Client: One leucine on a target helix lies against both the CDR2 and CDR3 loops of my nanobody. The target is a bacterial MerR family transcriptional regulator.

Target sequence: MTMPAKDEPFYQISQVSKLLGITSDRLRTYEEEGLIKPYRARHSKDGKRLFSQEEIEWLEIIRELIKLGVTIPVIRVFLSCKLKSGKAFLRAKDGDILKLIEKLYLHPVYRKLIS

Starting nanobody: QVQLVESGGGPVEAGGSLRLSCAASGRTSDIKTMAWFRQAPGKEREFLSVLNLDVGYMSIADSVKGRFTMSRDPAKITVYLQMNGLKPEDTAVYYCAASNTNLIRLLRLVSGYDDWGQGTQVTVSS

Backbone model:
């Protein structure tokens, strides 16, 4: 079996759920909240969602932020901001959150979302 | 119990290629995930790649992306690590590991694996 390219839509939502330990309902919520826009199989508006490896990596970062207590509205605020020298407002204990946000800004999925 | 046996290591000149194999035997029906790690002298074990056998998901560490490729034998529980463009800094003992969990986050950590091979030495000369 040939492994898909890392940007190729390939994995169904149930497979992503199994790999990340995130329920399918929660993954659908992430899409509804604008945090990800997976490919839909042709022939149906209700078609199966297909996720790429890049999108699975992206969802891992989102999950880590949520585990640290960052809410979905706050994640959306970060994603809509351009990177600036506003870091002076962050305290030292916010370091893990900052690192994860920086990974999101540099991620290929981010470019797709802001286009 | 699961036994993992690595093979294919050895000396190689810089720029060369090697293909490592890891054959699993014993109670292999519980294996969900297999991975490659390496440990250079004086350093901690470094994650290289993981393959989830249940879903078919594969991921490779950024440090070796483009040079290393992980694959599997579809007929048995055997995984491979194809290493191209080898550099002296790739010199290390390479380890195969196995786990019965599907969760890929835990599988980038040494602590996520219960079963390990003995390792195979790769030595890259300049």
């Amino acid at each position: 079996m040939t492994m898909p390219a890392k940007d190729e839509p390939f994995y169904q939502i149930s497979q992503v759920s199994k790999l990340l330990g995130i329920t399918s309902d929660r993954l659908r919520t992430y899409e509804e909240e604008g945090l990800i826009k997976p490919y839909r199989a042709r022939h149906s508006k209700d078609g199966k969602r297909l996720f790429s490896q890049e999108e699975i990596e992206w969802l891992e970062i989102i999950r880590e932020l949520i585990k640290l207590g960052v809410t979905i509205p706050v994640i959306r605020v970060f994603l809509s901001c351009k990177l600036k020298s506003g870091k002076a407002f962050l305290r030292a204990k916010d370091g893990d959150i900052l690192k994860l946000i920086e990974k999101l800004y540099l991620h290929p999925v981010y470019r797709k979302l802001i286009s | 119990q699961v036994q993992l046996v690595e093979s294919g290591g050895g000396p190689v000149e810089a720029g060369g290629s090697l293909r490592l194999s890891c054959a699993a035997s014993g109670r292999t029906s519980d294996i969900k995930t297999m991975a490659w790690f390496r440990q250079a002298p004086g350093k901690e074990r470094e994650f290289l790649s993981v393959l989830n056998l249940d879903v078919g998901y594969m991921s490779i560490a950024d440090s070796v992306k483009g040079r290393f490729t992980m694959s599997r034998d579809p007929a048995k529980i055997t995984v491979y690590l194809q290493m191209n463009g080898l550099k002296p800094e790739d010199t290390a003992v390479y380890y195969c590991a196995a786990s019965n969990t599907n969760l890929i986050r835990l599988l980038r950590l040494v602590s996520g694996y219960d079963d390990w091979g003995q390792g195979t030495q790769v030595t890259v000369s300049s």

Consultant: That is the target's L19, numbering each chain sequentially rather than by an antibody scheme. The binder's N52, V55, Y57 and I104 surround it, while its D54, R105 and R108 form salt bridges with target K18, E64 and E60, respectively. All structures and outcomes here are computed predictions, untested by experiment.

Client: What happens with Y57->R + L103->Y in the binder?

Consultant: This mutant ranks worse than the start, which remains the working design. In CDR2, Y57 rests against target Y11, L19, Q53 and I56; in CDR3, L103 only grazes the target's K18 to G21. The mutant has no reliable placement. Either burying a charge or adding a bulky ring could be responsible.

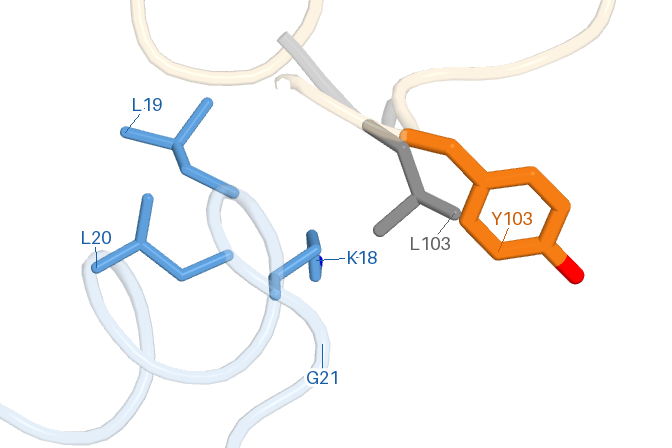
L103->Y overlaid on the earlier pose near target K18, L19, L20 and G21, with the old side chain gray, the new one orange and target residues blue. Here and below, any dashes link polar atoms that lie close in one sampled model; some don't hold up in repeat predictions, and the text doesn't count them.

Client: And Y57->F + R105->N?

Consultant: A predicted loss, with an uncertain pose. Phenylalanine keeps the ring but lacks the hydroxyl. Asparagine gives up the salt bridge to target E64, though it also removes a positive charge near target R63 and K67. The two effects can't be separated.

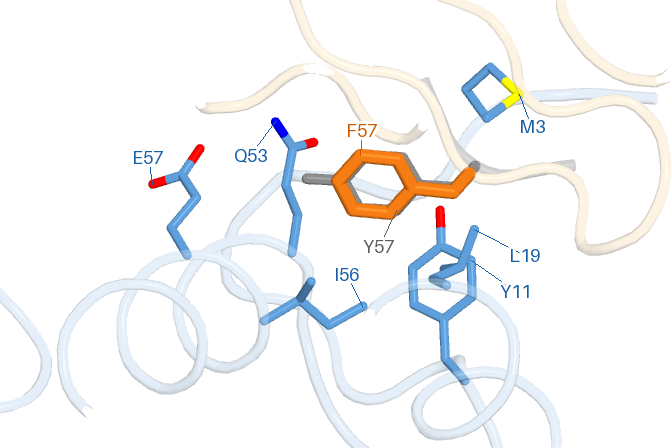
Y57->F overlaid on the earlier pose, with target Y11, L19, Q53 and I56.

Client: What about V55->H + L103->I?

Consultant: That ranks worse, and no dependable pose emerges. V55 in CDR2 nestles against target Y11, Q15 and L19, where a polar ring may fit poorly, but the altered branching at 103 could also matter.

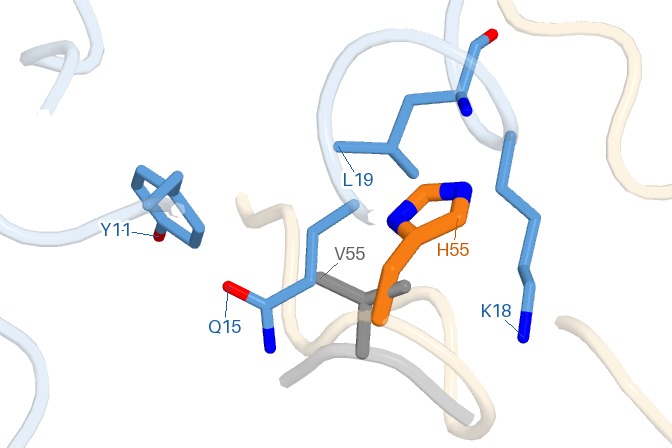
V55->H overlaid on the earlier pose, among target Y11, Q15, K18 and L19.

Client: How does G56->L + N102->W fare?

Consultant: It is predicted to be advantageous and becomes the working design. Glycine scarcely reaches the target, whereas L56 lies against its M1 and M3 and makes a backbone hydrogen bond to its Y11. In CDR3, N102 meets only target K18, while W102 spans Q15, K18 and L19. Although binder V55 loses touch with L19, the added buried surface plausibly explains the pair's gain.

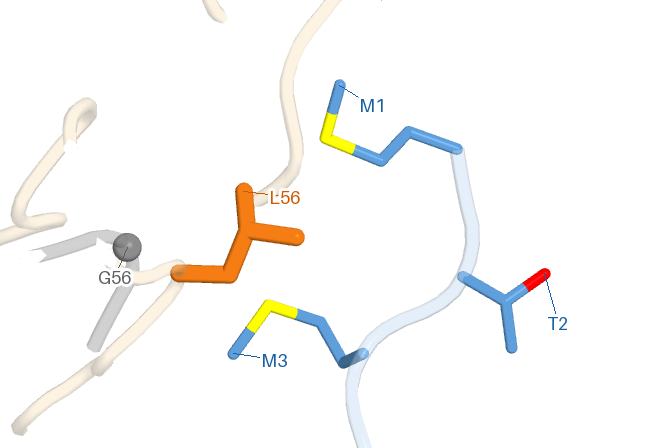
G56->L beside target M1, T2 and M3.

Client: What does L103->F do on that background?

Consultant: It brings a large predicted loss. L103 now leans on target L20, and with phenylalanine the binder can't be placed reliably. The ring is probably too bulky for this end of the helix.

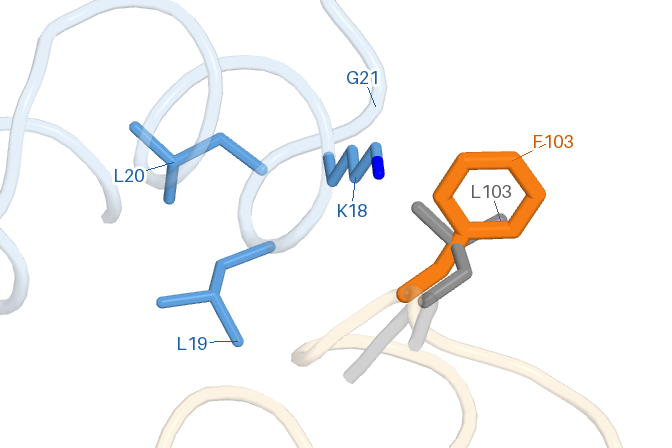
L103->F next to target K18, L19, L20 and G21.

Client: And Y57->G?

Consultant: Far worse, with no trustworthy pose. Glycine removes the ring that covers target Y11, L19, Q53 and I56, and may loosen the loop. As a lone edit, it suggests that this side chain anchors CDR2.

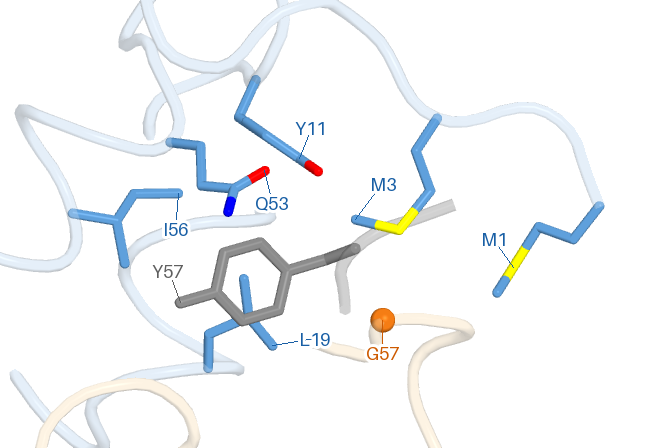
Y57->G with target Y11, L19, Q53 and I56.

Client: How about Y57->A + R105->M?

Consultant: The pair is predicted to be very damaging, leaving the pose unresolved. Methionine removes a like charge near target K67, but alanine strips away the ring at 57. That could suffice, judging by glycine, so we learn little about 105.

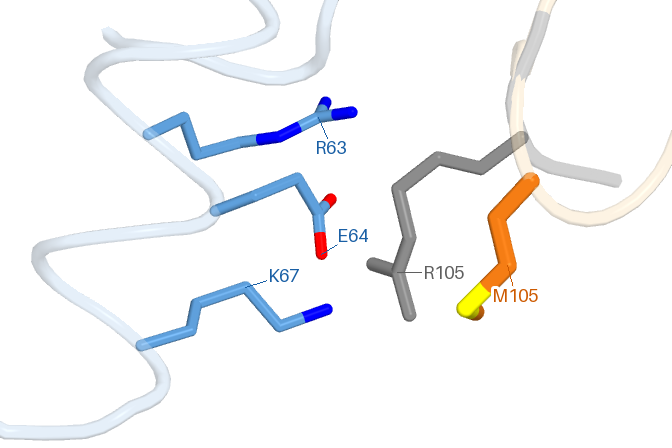
R105->M overlaid on the earlier pose, near target R63, E64 and K67.

Client: What comes of I104->T + R105->H?

Consultant: A large predicted loss, without a credible placement. I104 holds target L19 through both side-chain contact and a backbone-to-backbone hydrogen bond. Threonine could keep that bond but offers less nonpolar surface. Histidine should reduce the charge near target K67, yet its own effect is unknown.

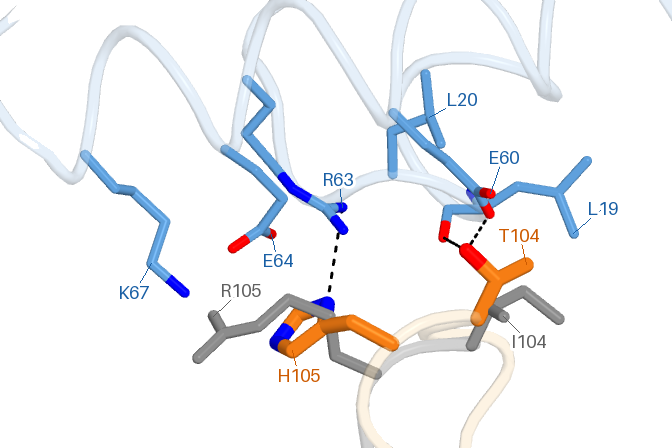
I104->T + R105->H with target L19, L20, E60, R63, E64 and K67.

Client: And R108->G?

Consultant: It ranks far worse. R108 in CDR3 pairs with target E60, and with glycine the pose becomes uncertain. The salt bridge likely matters, though extra loop flexibility may contribute.

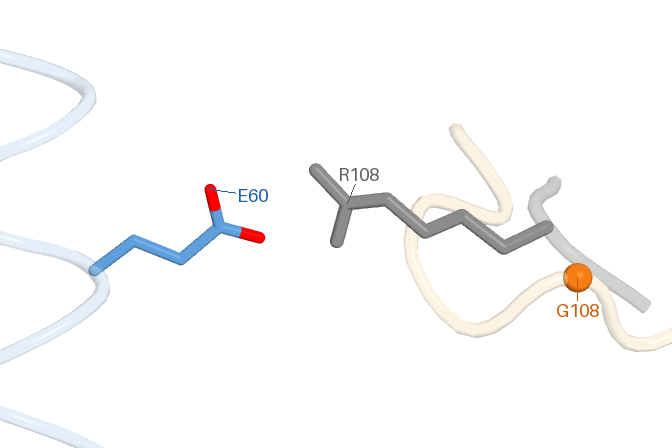
R108->G overlaid on the earlier pose, opposite target E60.

Client: What about N52->L + Y57->W?

Consultant: That is predicted to be damaging. W57 keeps all the tyrosine's partners, but in CDR2 L52 only brushes target L19, which asparagine sits against. Binder L56 gains target F10, while V55 loses target Q15 and W102 loses both Q15 and L19. The loops seem to sit less snugly on the helix.

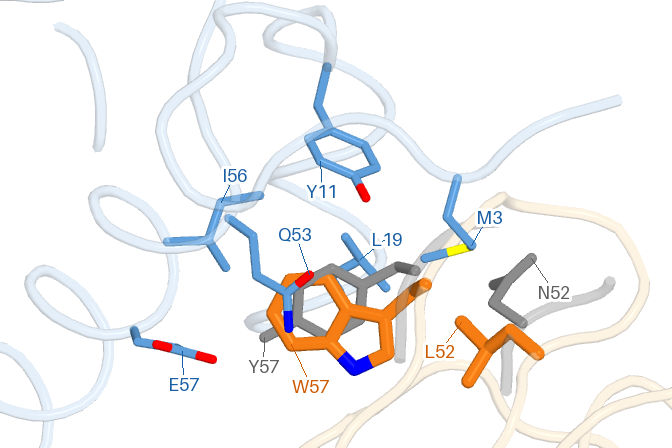
N52->L + Y57->W around target Y11, L19, Q53 and I56.

Client: How does V55->I do?

Consultant: It gives a predicted gain and is carried forward. Isoleucine touches target Y11 and Q15, as valine does, and its extra carbon may fill the space better. Elsewhere, binder L56 picks up target F10, while Y57 loses target I56 and L103 loses target L20, so the contacts alone don't settle the reason.

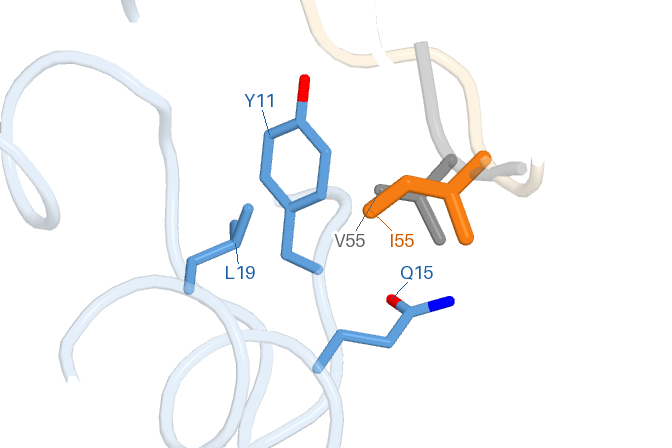
V55->I against target Y11, Q15 and L19.

Client: And S59->L + L103->V?

Consultant: This ranks better and becomes the working design. Position 59 in CDR2 only skims target Q53 with either side chain. V103 settles against target G21, which leucine merely grazes; binder Y57 regains target I56, and I104 reaches target E60. A compact residue may let CDR3 sit closer, but neither edit is isolated.

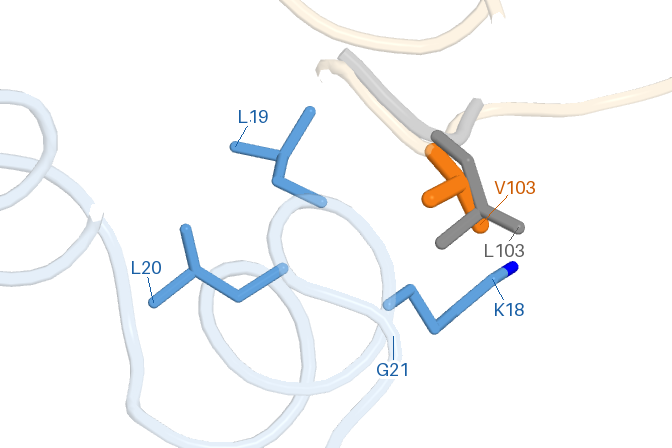
L103->V beside target K18, L19, L20 and G21.

Client: What does Y57->W do alone?

Consultant: It is predicted to be tolerated, ranking about level, so tyrosine stays. Tryptophan keeps target Y11 and L19, loses I56, and hydrogen-bonds to Q53 instead of resting on it. That looks like an even trade, and hints that N52->L hurt the earlier pair, though the background differs.

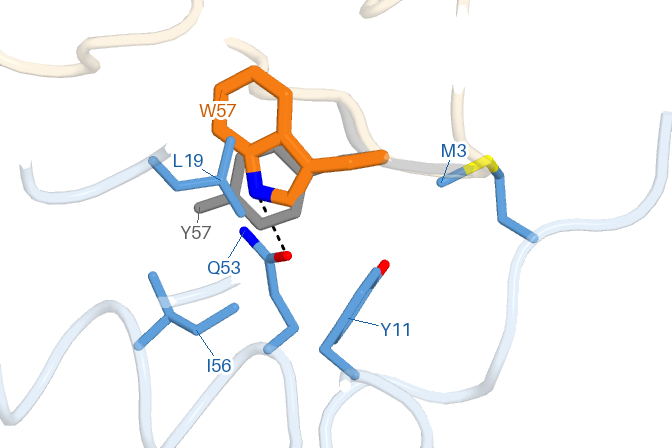
Y57->W with target Y11, L19, Q53 and I56.

Client: And I55->Q?

Consultant: A large predicted loss, with no convincing pose. By now I55 touches target L19 as well as Y11 and Q15. A flexible, polar amide probably suits that largely nonpolar niche poorly.

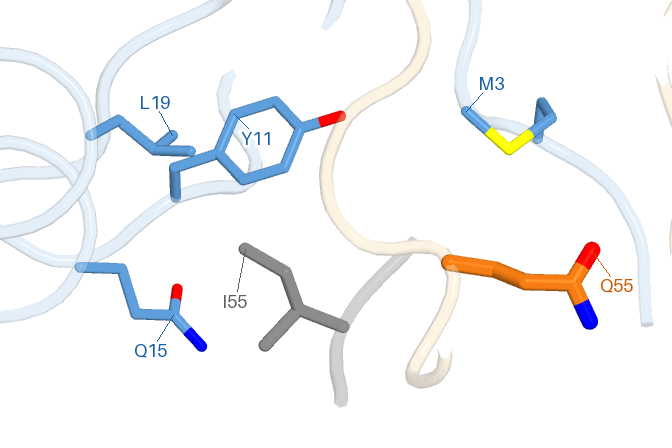
I55->Q overlaid on the earlier pose, near target M3, Y11, Q15 and L19.

Client: What about W102->M + R108->H?

Consultant: The mutant ranks far worse. Methionine keeps target K18 but lets go of Q15 and L19, and histidine makes no lasting contact where arginine bridges to target E60. Binder L56 gains target P4, apparently little compensation. Either edit could drive the loss.

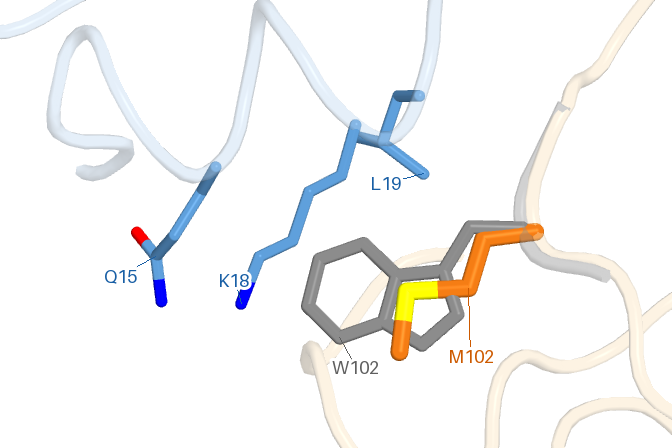
W102->M facing target Q15, K18 and L19.

Client: How does L59->F fare?

Consultant: It is predicted to be neutral, and leucine stays. Both side chains hardly reach target Q53, so the ring presumably has little to add.

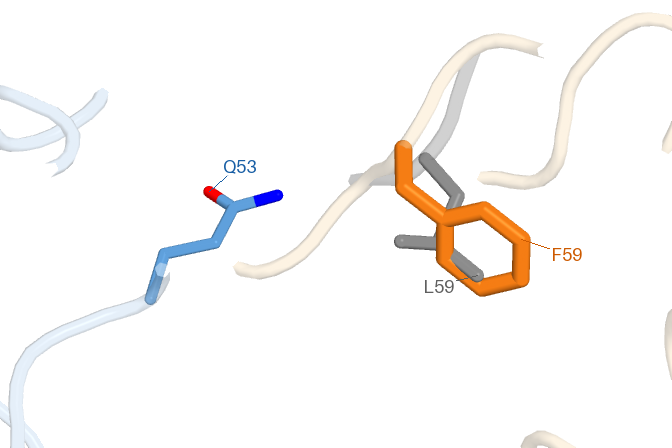
L59->F near target Q53.

Client: And L56->G + W102->N?

Consultant: Restoring these starting residues is predicted to be very damaging. Glycine gives up close contact with target M1, M3 and F10 and the backbone bond to Y11, and asparagine retains only target K18. Binder V103 also loses target G21, although R105 recovers its salt bridge to target E64. This supports L56 and W102 as a pair without dividing the credit.

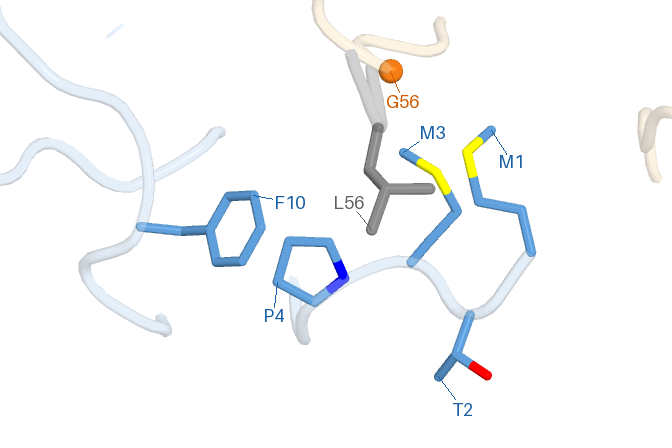
L56->G beside target M1, T2, M3, P4 and F10.

Client: Which design is best overall?

Consultant: The one carrying V55->I + G56->L + S59->L + N102->W + L103->V. It ranks far better than the start, and its predicted interface is confident.

Final sequence: QVQLVESGGGPVEAGGSLRLSCAASGRTSDIKTMAWFRQAPGKEREFLSVLNLDILYMLIADSVKGRFTMSRDPAKITVYLQMNGLKPEDTAVYYCAASNTWVIRLLRLVSGYDDWGQGTQVTVSS

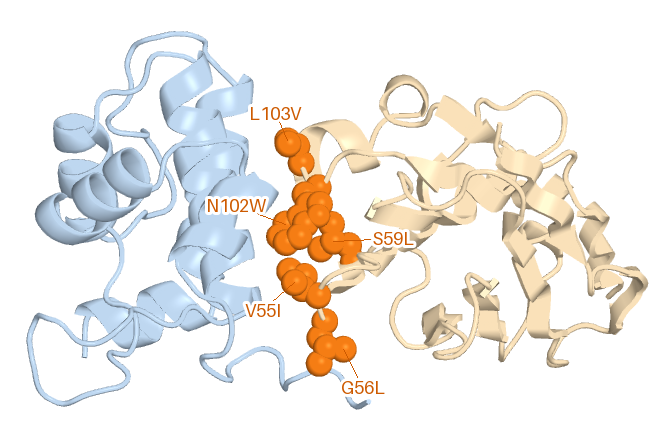
The whole final complex, with the target pale blue, the binder pale orange and side chains that differ from the start as orange spheres.

Client: So what does this target want from a binder?

Consultant: The predictions favor nonpolar cover around the target's Y11 and L19, with a salt bridge to its E60. On the binder, that means a branched hydrophobic residue at 55, preferably isoleucine, tyrosine or tryptophan at 57, and arginine at 108. They also favor L56 and W102 together, covering the target's N-terminal loop and its Q15, K18 and L19, respectively. Binder I104 supplies side-chain and backbone contact with L19, and a compact valine at 103 fits by target G21, though neither is assessed alone.

Position 59 seems permissive. Binder K65 and R105 still lie near like charges, target K6 and K67, but no mutant shows a benefit from relieving that. The predictions argue against a polar residue at 55, a tiny one at 57, an aromatic ring at 103, and losing the arginine at 108.